The surface that the binder covered on its target, a HicA family toxin from a type II toxin-antitoxin system of Alphaproteobacteria, combined stretches of helix with neighbouring loops. It offered a histidine and a proline on one loop, with acidic and basic side chains elsewhere on the patch.

Target sequence: MSHHNKKVLEAIFAHPLGSNIDFKDVEHALASYGVAVEEKAANKVSLSKDGRSVIVHRPHQHTLPKDEVATIRGFLIDCGITPEKAA

The binder was an antibody Fv. Its residues are labelled heavy or light and numbered sequentially along each chain, rather than by an antibody scheme.

Starting design: VH: QVQLVESGGGLVQPGGSLRLSCAASGLISKYSSKNWVRQAPGKGLEWVSVIGALGTINYADSVKGRFTISRHNSKNTLYLEMNSLRPEDTAVYYCARYYYYGTILEAVWGQGTTVTVSS VL: DIQLTQSPSSLSASVGDRVTITCQASQDISDNLNWYQQKPGKAPKLLIYDASKLQTGVPSRFSASGSGTDFTFTISSLQPEDIATYYCQHEDSSGDVRYTFGGGTKVEIK

Structure prediction before any mutation:
């Protein structure tokens, strides 16, 4: 349901970051907003849309490191995906 | 352009109460942390309280139990209810909002409202 | 709680001088340190975030470095408009969010 995916997107943009953002939830939410999510190697995931791409690491723990969240936010902004537009 | 405007400052006697407001104008991200920071005359900056984008609240030890931070999301307004005021609470009170736009930290501050606690 | 010790508390320098301010954290804070400028009668302004990243519109004569417990803020060539008090600040978001400011460094022109 788009409500859960929007909540995940909001959590990515929230300051300060919440705890326990599940990376699988992030993958699902980004896919629902049109981001191609591909496993490239063990614990490396490619996010791509509109000719743009970034590589992120799948965390061993549940919480994404702040630098990875910042990378994802920058990518999403460049793709025009923000909580305000995802209504 | 985002602007923050504090109001509600004034002169109050020790033991008194005061409610500060911080109104945001312009298009502002609701995903910011929302803060009160104070500065006593001639002194440095002192963080007072925060309410995070996801609702987490915290206070400096010096104000715990006396001050209450709250917000009204639809009015985009932040509040600080101050009770049991002491002379050392005399300061300019700033509201400040922090958020990341991608990888860049944005910090927006108001111009402050003055609280004077004196007999 | 984390404490920030700024040095010096004040300084006087000539236009064109290199100015260096230090901030020491009571424990390892990685790169979670920001630098602010506050001119008399004005609200603080963010200059540098995440230890070394220059905020949009901030002149390149401002720089900073450090990680862990020892942080340095530098003005490479002091200008008259740089008269201000400078603060380091830490955001601790590892648990309940908390912020700490250093004691400040007042910078004056000789």
């Amino acid at each position: 349901m788009s409500h859960h995916n929007k909540k995940v997107l909001e959590a990515i943009f929230a300051h300060p970051l919440g705890s326990n953002i599940d990376f699988k939830d992030v993958e699902h939410a980004l896919a629902s907003y049109g981001v191609a999510v591909e496993e490239k190697a063990a614990n490396k995931v490619s996010l791509s849309k509109d000719g743009r791409s970034v590589i992120v690491h799948r965390p061993h723990q549940h919480t994404l490191p702040k630098d990875e969240v910042a990378t994802i936010r920058g990518f999403l902004i460049d793709c025009g995906i923000t909580p305000e537009k995802a209504a | 352009q985002v602007q923050l405007v504090e109001s509600g400052g004034g002169l109050v006697q020790p033991g008194g109460s005061l409610r500060l407001s911080c109104a945001a104008s312009g298009l502002i991200s609701k995903y910011s942390s929302k803060n009160w920071v104070r500065q006593a005359p001639g002194k440095g900056l002192e963080w007072v309280s925060v309410i995070g984008a996801l609702g987490t609240i915290n206070y400096a030890d010096s104000v715990k139990g006396r001050f209450t931070i709250s917000r009204h999301n639809s009015k985009n307004t932040l509040y600080l209810e101050m009770n049991s005021l002491r002379p050392e609470d005399t300061a300019v009170y700033y509201c400040a909002r922090y958020y990341y736009y991608g990888t860049i930290l944005e910090a927006v501050w108001g111009q402050g409202t003055t609280v004077t606690v004196s007999s | 709680d984390i404490q920030l010790t700024q040095s010096p508390s004040s300084l006087s320098a000539s236009v064109g001088d290199r100015v260096t301010i230090t901030c020491q954290a009571s424990q390892d804070i990685s790169d979670n340190l920001n630098w602010y400028q506050q001119k008399p009668g004005k609200a603080p302004k963010l200059l540098i975030y995440d230890a070394s990243k220059l905020q949009t519109g901030v002149p390149s004569r401002f720089s900073a470095s450090g990680s862990g417990t020892d942080f340095t803020f530098t003005i490479s060539s002091l200008q008259p408009e740089d008269i201000a008090t400078y603060y380091c600040q830490h955001e601790d978001s590892s648990g309940d969010v908390r912020y700490t400011f250093g004691g400040g460094t007042k910078v004056e022109i000789k």

All structures and outcomes here were computed rather than measured, and real binding may differ.

At the start, target His15 formed backbone hydrogen bonds with heavy Tyr31, Ser33 and Ala53, and also bonded to light Glu91. Heavy Tyr31 lay against target Glu10, Pro83 and Glu84, while CDR-H3 reached target Ala70, Arg73 and Ile77. Light Asp31 and Asp50 formed salt bridges with target Lys66. Each variant made several substitutions together in the running best, so the reasons offered for individual positions are inferences.

Heavy Tyr98Phe, heavy Ile104Thr and light Tyr99Trp yielded a binder predicted to grip the target far more firmly than the starting design. In CDR-H3, heavy Tyr98 had only grazed target His15, whereas phenylalanine packed against it. Removing the hydroxyl may have let the ring settle closer to the histidine. Heavy position 104 had no lasting target contact before or after, and light position 99 gave up a faint touch on target His15, though either could have helped by shaping the loops. All three substitutions were carried forward.

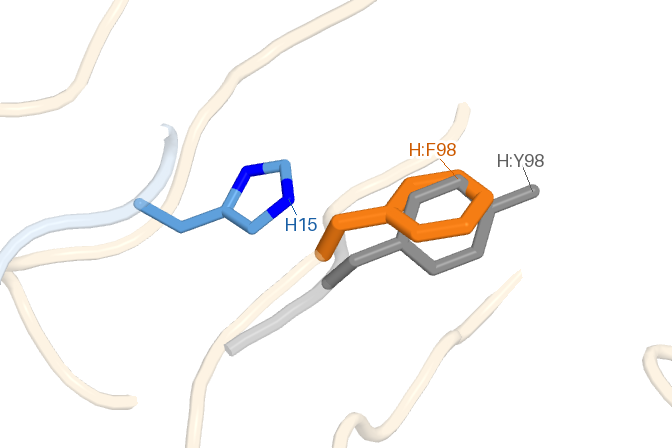
Heavy Tyr98Phe beside target His15, with the old side chain gray, the new one orange and the target blue. Here and below, any dashes link polar atoms that lie close in one sampled model; the text goes by what most predictions agree on, which may be fewer bonds.

The variant with heavy Tyr31Arg, heavy Tyr99Asn and light Ser94Arg was predicted to have much lower affinity, and was dropped. In the running best, heavy Tyr31 of CDR-H1 hydrogen-bonded to target Glu10 in addition to its packing, while heavy Tyr99 and light Ser94 brushed target His15 and Ser19, respectively. The variant could not be placed reliably, so its contacts were unknown. Arginine might seem suited to the nearby glutamates, but a flexible charged chain may be a poor replacement for a broad ring.

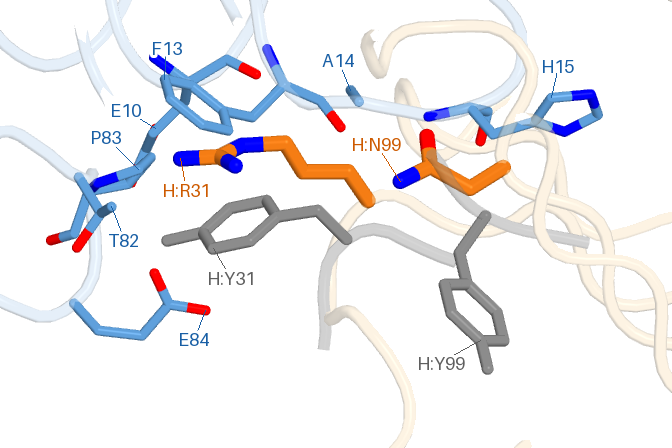
Heavy Tyr31Arg and Tyr99Asn, laid onto the earlier pose, with target Glu10, His15, Pro83 and Glu84.

Given heavy Tyr31Phe, Ser33Val and Phe98Ser, the next variant was expected to fall far short of the running best in binding. No dependable pose emerged. Phenylalanine lacked the hydroxyl for bonding to target Glu10, valine lacked the one that heavy Ser33 had offered target His15, and serine at heavy 98 removed a ring from that same histidine. Any of these losses could have contributed.

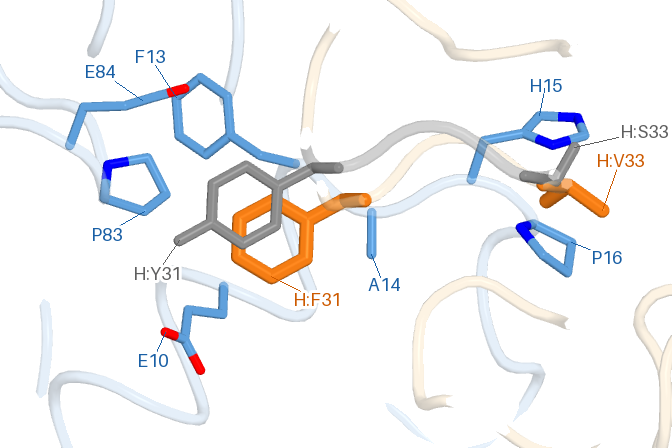
Heavy Tyr31Phe and Ser33Val, overlaid on the earlier pose, with target Glu10, His15 and Pro83.

The predicted effect of heavy Tyr99Arg, heavy Tyr100Phe and light Ser94Asn was much weaker binding. Heavy Tyr100 of CDR-H3 had rested against target Ala14, His15, Leu17 and Arg73, but phenylalanine kept only His15 and Arg73. The other new side chains made no sustained contact. Although light Glu91 gained packing against target Pro16, target His15 lost a hydrogen bond and packing from heavy Ser33, along with its backbone bond to heavy Ala53. The substitutions thus seemed to disturb the fit even in loops that had not been changed.

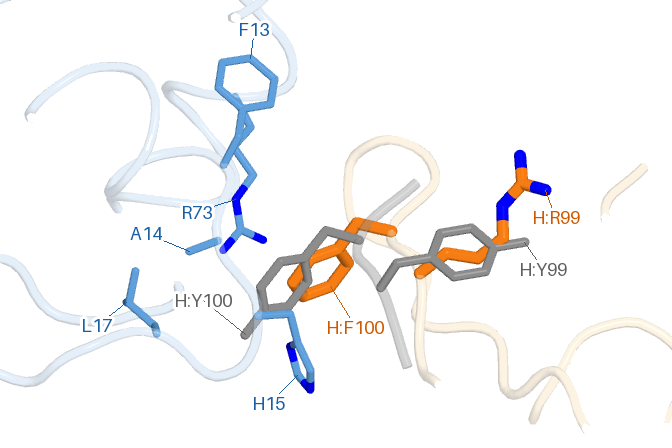
Heavy Tyr100Phe and Tyr99Arg with target Ala14, His15, Leu17 and Arg73.

As far as modelled binding went, heavy Tyr31Phe, heavy Leu105His and light Asp50Thr were strongly detrimental. Heavy Leu105 had packed against target His15, and light Asp50 of CDR-L2 had paired with target Lys66. The new arrangement was uncertain, but threonine could not form that salt bridge, histidine made a nonpolar contact position more polar, and heavy 31 again lacked its hydroxyl.

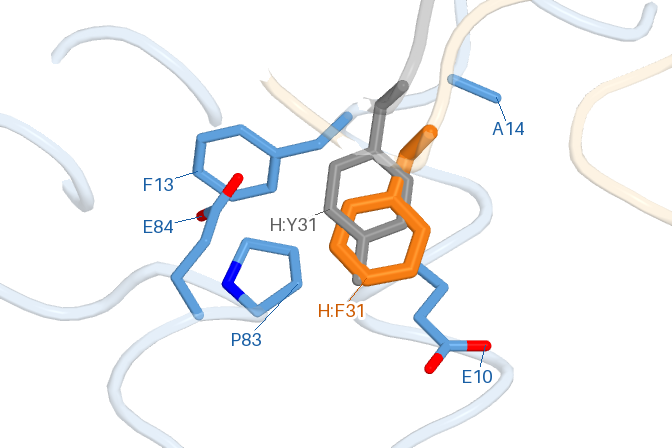
Heavy Tyr31Phe with target Glu10, Pro83 and Glu84.

With light Asp31Glu, Glu91Leu and Ser94Asp, the direction of predicted binding was steeply downward. Light Asp31 of CDR-L1 had paired with target Lys66 while lying near target Asp67, so a longer acid may have balanced attraction and repulsion less well. Leucine in CDR-L3 could not reproduce the side-chain bond from light Glu91 to target His15. Without a trustworthy pose, neither explanation could be checked.

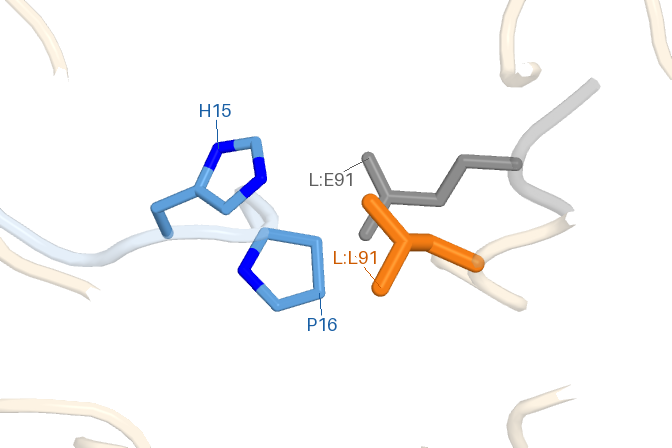
Light Glu91Leu with target His15 and Pro16.

Heavy Tyr31Lys, Ala53Ile and Phe98Ala gave a binder expected to hold the target far less firmly than the running best. Its position on the target was unresolved. Heavy Ala53 of CDR-H2 had sat against target Ala14, close enough to bond to the backbone of target His15, and a bulky branched side chain may not have fitted there. The other substitutions removed aromatic rings that had supplied packing.

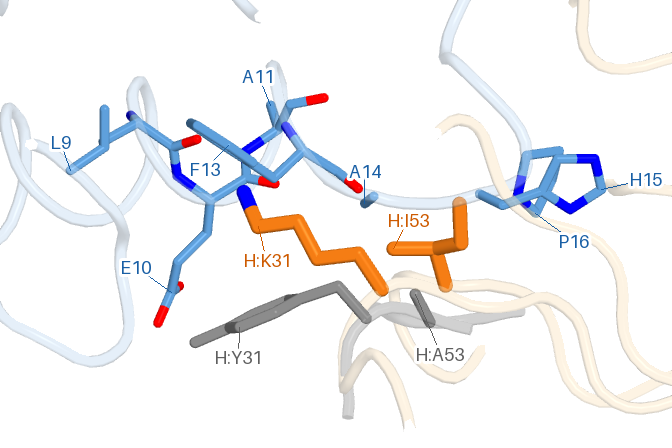
Heavy Tyr31Lys and Ala53Ile, laid onto the earlier pose, with target Glu10, Ala14 and His15.

The combination of heavy Ser33Thr, light Asp31Gln and light Val97Thr was computed to lower affinity greatly. No reliable complex was obtained, although each change looked modest. Threonine added a methyl group where heavy Ser33 had fitted against target His15, and glutamine removed a charge facing target Lys66. At light 97, a hydroxyl replaced a methyl on the valine that had lain against target Pro16. Similar side chains need not be interchangeable in a close fit.

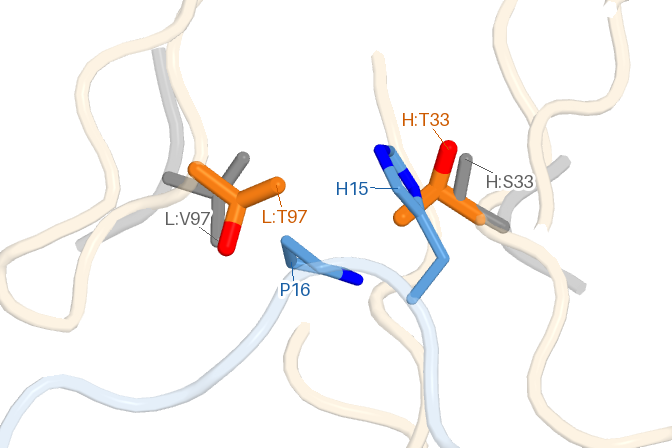
Heavy Ser33Thr and light Val97Thr, overlaid on the earlier pose, with target His15 and Pro16.

Given heavy Tyr31Leu, Phe98His and Tyr100Leu, the variant was expected to fall short of the running best in binding. Heavy Leu31 kept the backbone bond to target His15 and packed against target Glu10, Phe13, Ala14 and Pro83, but lost the hydrogen bond to Glu10 and the contact with Glu84. Heavy His98 only skimmed target His15, and heavy Leu100 no longer reached target Ala14 or Leu17. As in the heavy Tyr100Phe variant, heavy Ser33 and Ala53 lost contacts with target His15 while light Glu91 gained target Pro16. Leucine apparently replaced only part of what each tyrosine had provided.

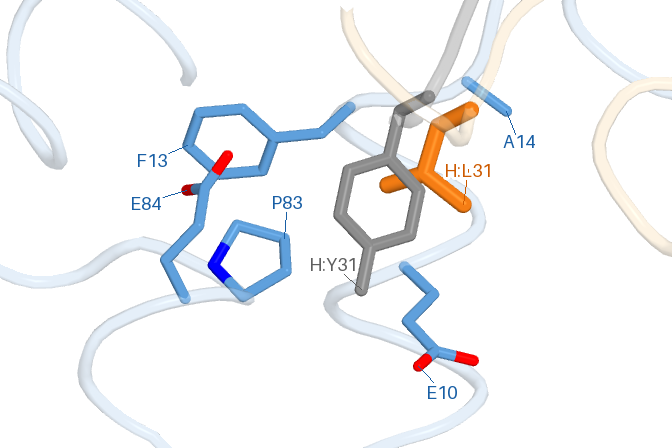
Heavy Tyr31Leu with target Glu10, Phe13, Ala14, Pro83 and Glu84.

The predicted effect of heavy Lys34Ile, Thr56Ile and Thr103Pro was stronger binding. In CDR-H3, heavy Thr103 had lightly touched target Ala70, Arg73 and Gly74, whereas proline packed against Ala70. Its nonpolar ring suited that small side chain and may also have stiffened the loop. Heavy positions 34 and 56 had no persistent target contact before or after, so any contribution was presumably indirect. The gain came despite losing the heavy Ser33 backbone bond and the light Glu91 bond to target His15, as well as heavy Leu54 packing against target Ala11. This variant became the running best, with all three substitutions retained.

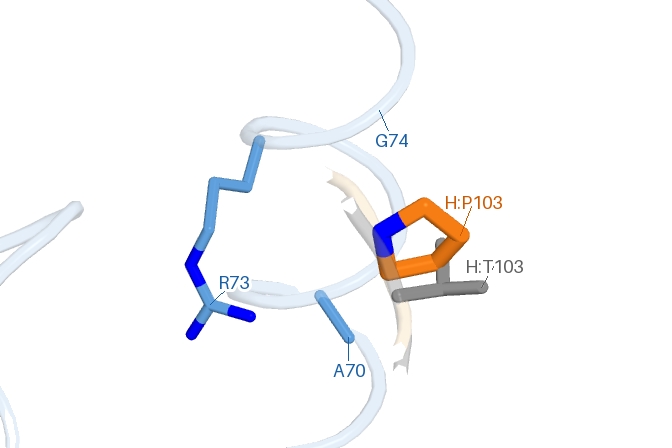
Heavy Thr103Pro with target Ala70, Arg73 and Gly74.

For computed binding, heavy Tyr31Phe, heavy Gly52Arg and light Asp50Leu were highly detrimental. Heavy Gly52 of CDR-H2 had just reached target His15 and Pro16, and there may have been little room for arginine. The variant also gave up the heavy Tyr31 hydroxyl and a charge paired with target Lys66. Its pose was too uncertain to show new contacts.

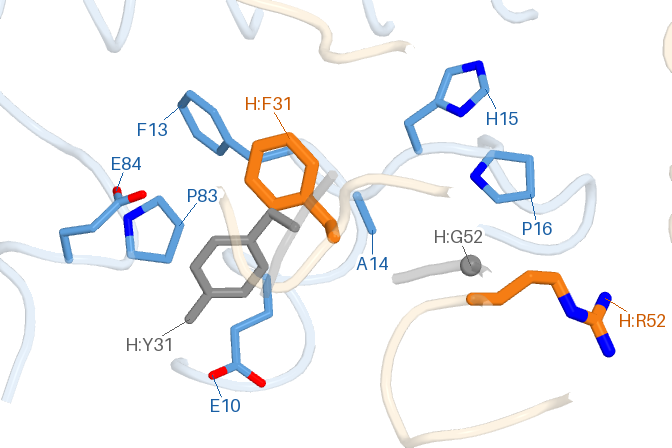
Heavy Tyr31Phe and Gly52Arg, laid onto the earlier pose, with target Glu10, His15 and Pro16.

Heavy Ser29Asp, Tyr31Asp and Tyr99Gln sent predicted binding sharply downward. Heavy Ser29 had hydrogen-bonded to target Glu84 and heavy Tyr31 to target Glu10, while heavy Tyr99 had only grazed target His15. No settled pose was found, but placing aspartates opposite glutamates plausibly exchanged hydrogen bonds and ring packing for charge repulsion.

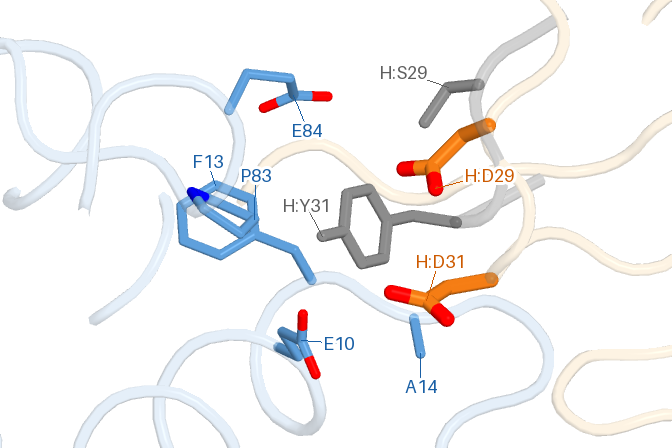
Heavy Tyr31Asp and Ser29Asp, overlaid on the earlier pose, with target Glu10, Pro83 and Glu84.

Heavy Tyr31Ile, heavy Tyr100Thr and light Asp31Glu yielded a binder modelled as gripping far less firmly than the running best. Its contacts could not be assigned. Short, branched side chains probably could not span the surfaces that the tyrosines had covered, from target Glu10 to Glu84 and from target Ala14 to Arg73. The effect of the longer acid near target Lys66 could not be separated from these losses.

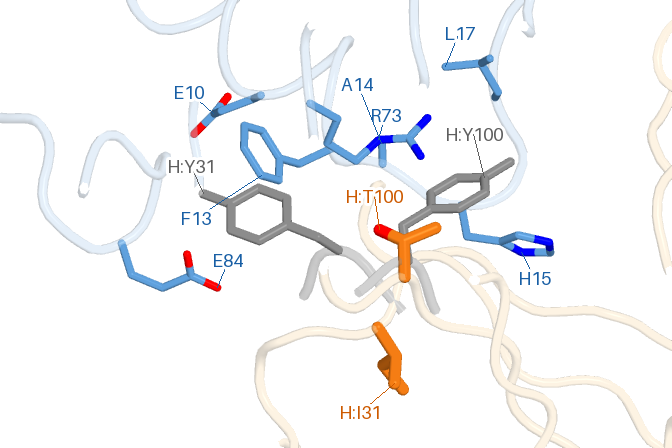
Heavy Tyr31Ile and Tyr100Thr, laid onto the earlier pose, with target Glu10, His15, Leu17 and Arg73.

The variant carrying heavy Tyr31Phe, Phe98Leu and Tyr99Arg had much lower predicted affinity. It too lacked a dependable pose. Leucine kept heavy 98 nonpolar but removed the flat face that had met target His15, arginine introduced a charge next door, and heavy 31 lost its means of bonding to target Glu10. Hydrophobicity alone may not have been enough to preserve the fit.

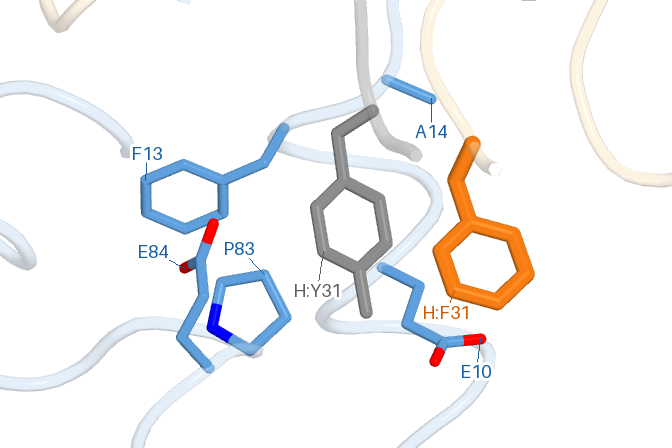
Heavy Tyr31Phe with target Glu10, Phe13, Ala14, Pro83 and Glu84.

Given heavy Ser32His, Tyr100Trp and Gly102Trp, binding was expected to fall far below that of the running best. Heavy Ser32 had brushed target His15, heavy Tyr100 had bridged that loop and target Arg73, and heavy Gly102 had bonded to Arg73 through its backbone. Every substitution added bulk, making crowding a reasonable explanation, though the complex was too uncertain to confirm it.

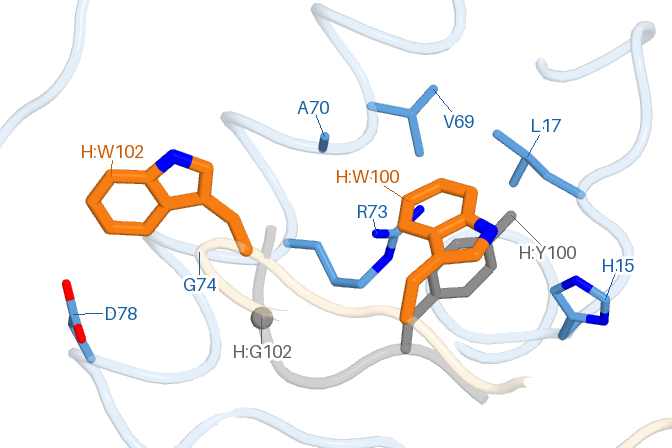
Heavy Tyr100Trp and Gly102Trp, overlaid on the earlier pose, with target His15, Leu17, Ala70 and Arg73.

With heavy Ser32Ala, Gly52Ser and Pro103Gly, predicted binding moved far downward. The binder could not be positioned with confidence. Glycine removed the proline ring from target Ala70 and probably loosened CDR-H3, while the other substitutions altered small residues bordering target His15.

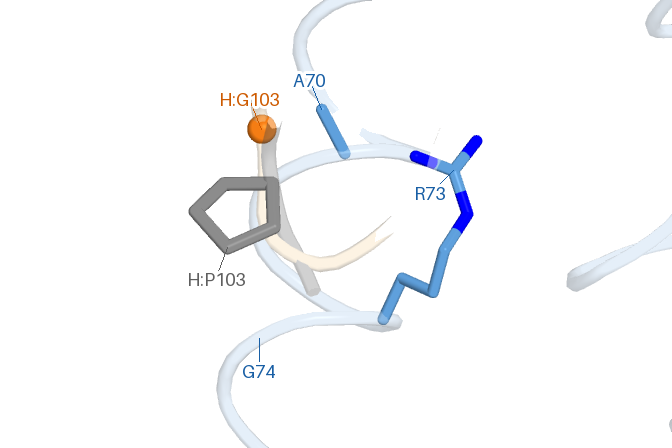
Heavy Pro103Gly, laid onto the earlier pose, with target Ala70, Arg73 and Gly74.

The overall best design therefore carried heavy Lys34Ile, Thr56Ile, Tyr98Phe, Thr103Pro and Ile104Thr, together with light Tyr99Trp. It was predicted to bind far better than the start, with moderate confidence in the modelled interface.

Final design: VH: QVQLVESGGGLVQPGGSLRLSCAASGLISKYSSINWVRQAPGKGLEWVSVIGALGIINYADSVKGRFTISRHNSKNTLYLEMNSLRPEDTAVYYCARFYYYGPTLEAVWGQGTTVTVSS VL: DIQLTQSPSSLSASVGDRVTITCQASQDISDNLNWYQQKPGKAPKLLIYDASKLQTGVPSRFSASGSGTDFTFTISSLQPEDIATYYCQHEDSSGDVRWTFGGGTKVEIK

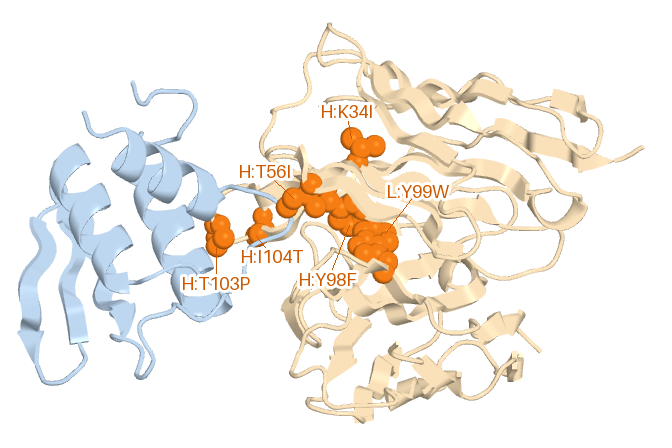
The whole final complex, with the target pale blue, the binder pale orange and side chains that differ from the start as orange spheres.

The predictions favoured a close fit around target His15, with a small hydroxyl side chain at heavy 33, glycine and alanine at heavy 52 and 53, and phenylalanine at heavy 98. They favoured tyrosine at heavy 31, for packing and a hydrogen bond on the acidic patch, and at heavy 100, to reach from the histidine loop to target Arg73. At the edges, the preferred design placed heavy Gly102 by target Arg73, heavy Pro103 against target Ala70, light Val97 against target Pro16, and light Asp31 and Asp50 around target Lys66. Although no substitution was tested alone, the predictions argued against replacing the contacting tyrosines, enlarging the small residues near target His15 and Arg73, neutralising the partners of target Lys66, or setting acids opposite target Glu10 and Glu84.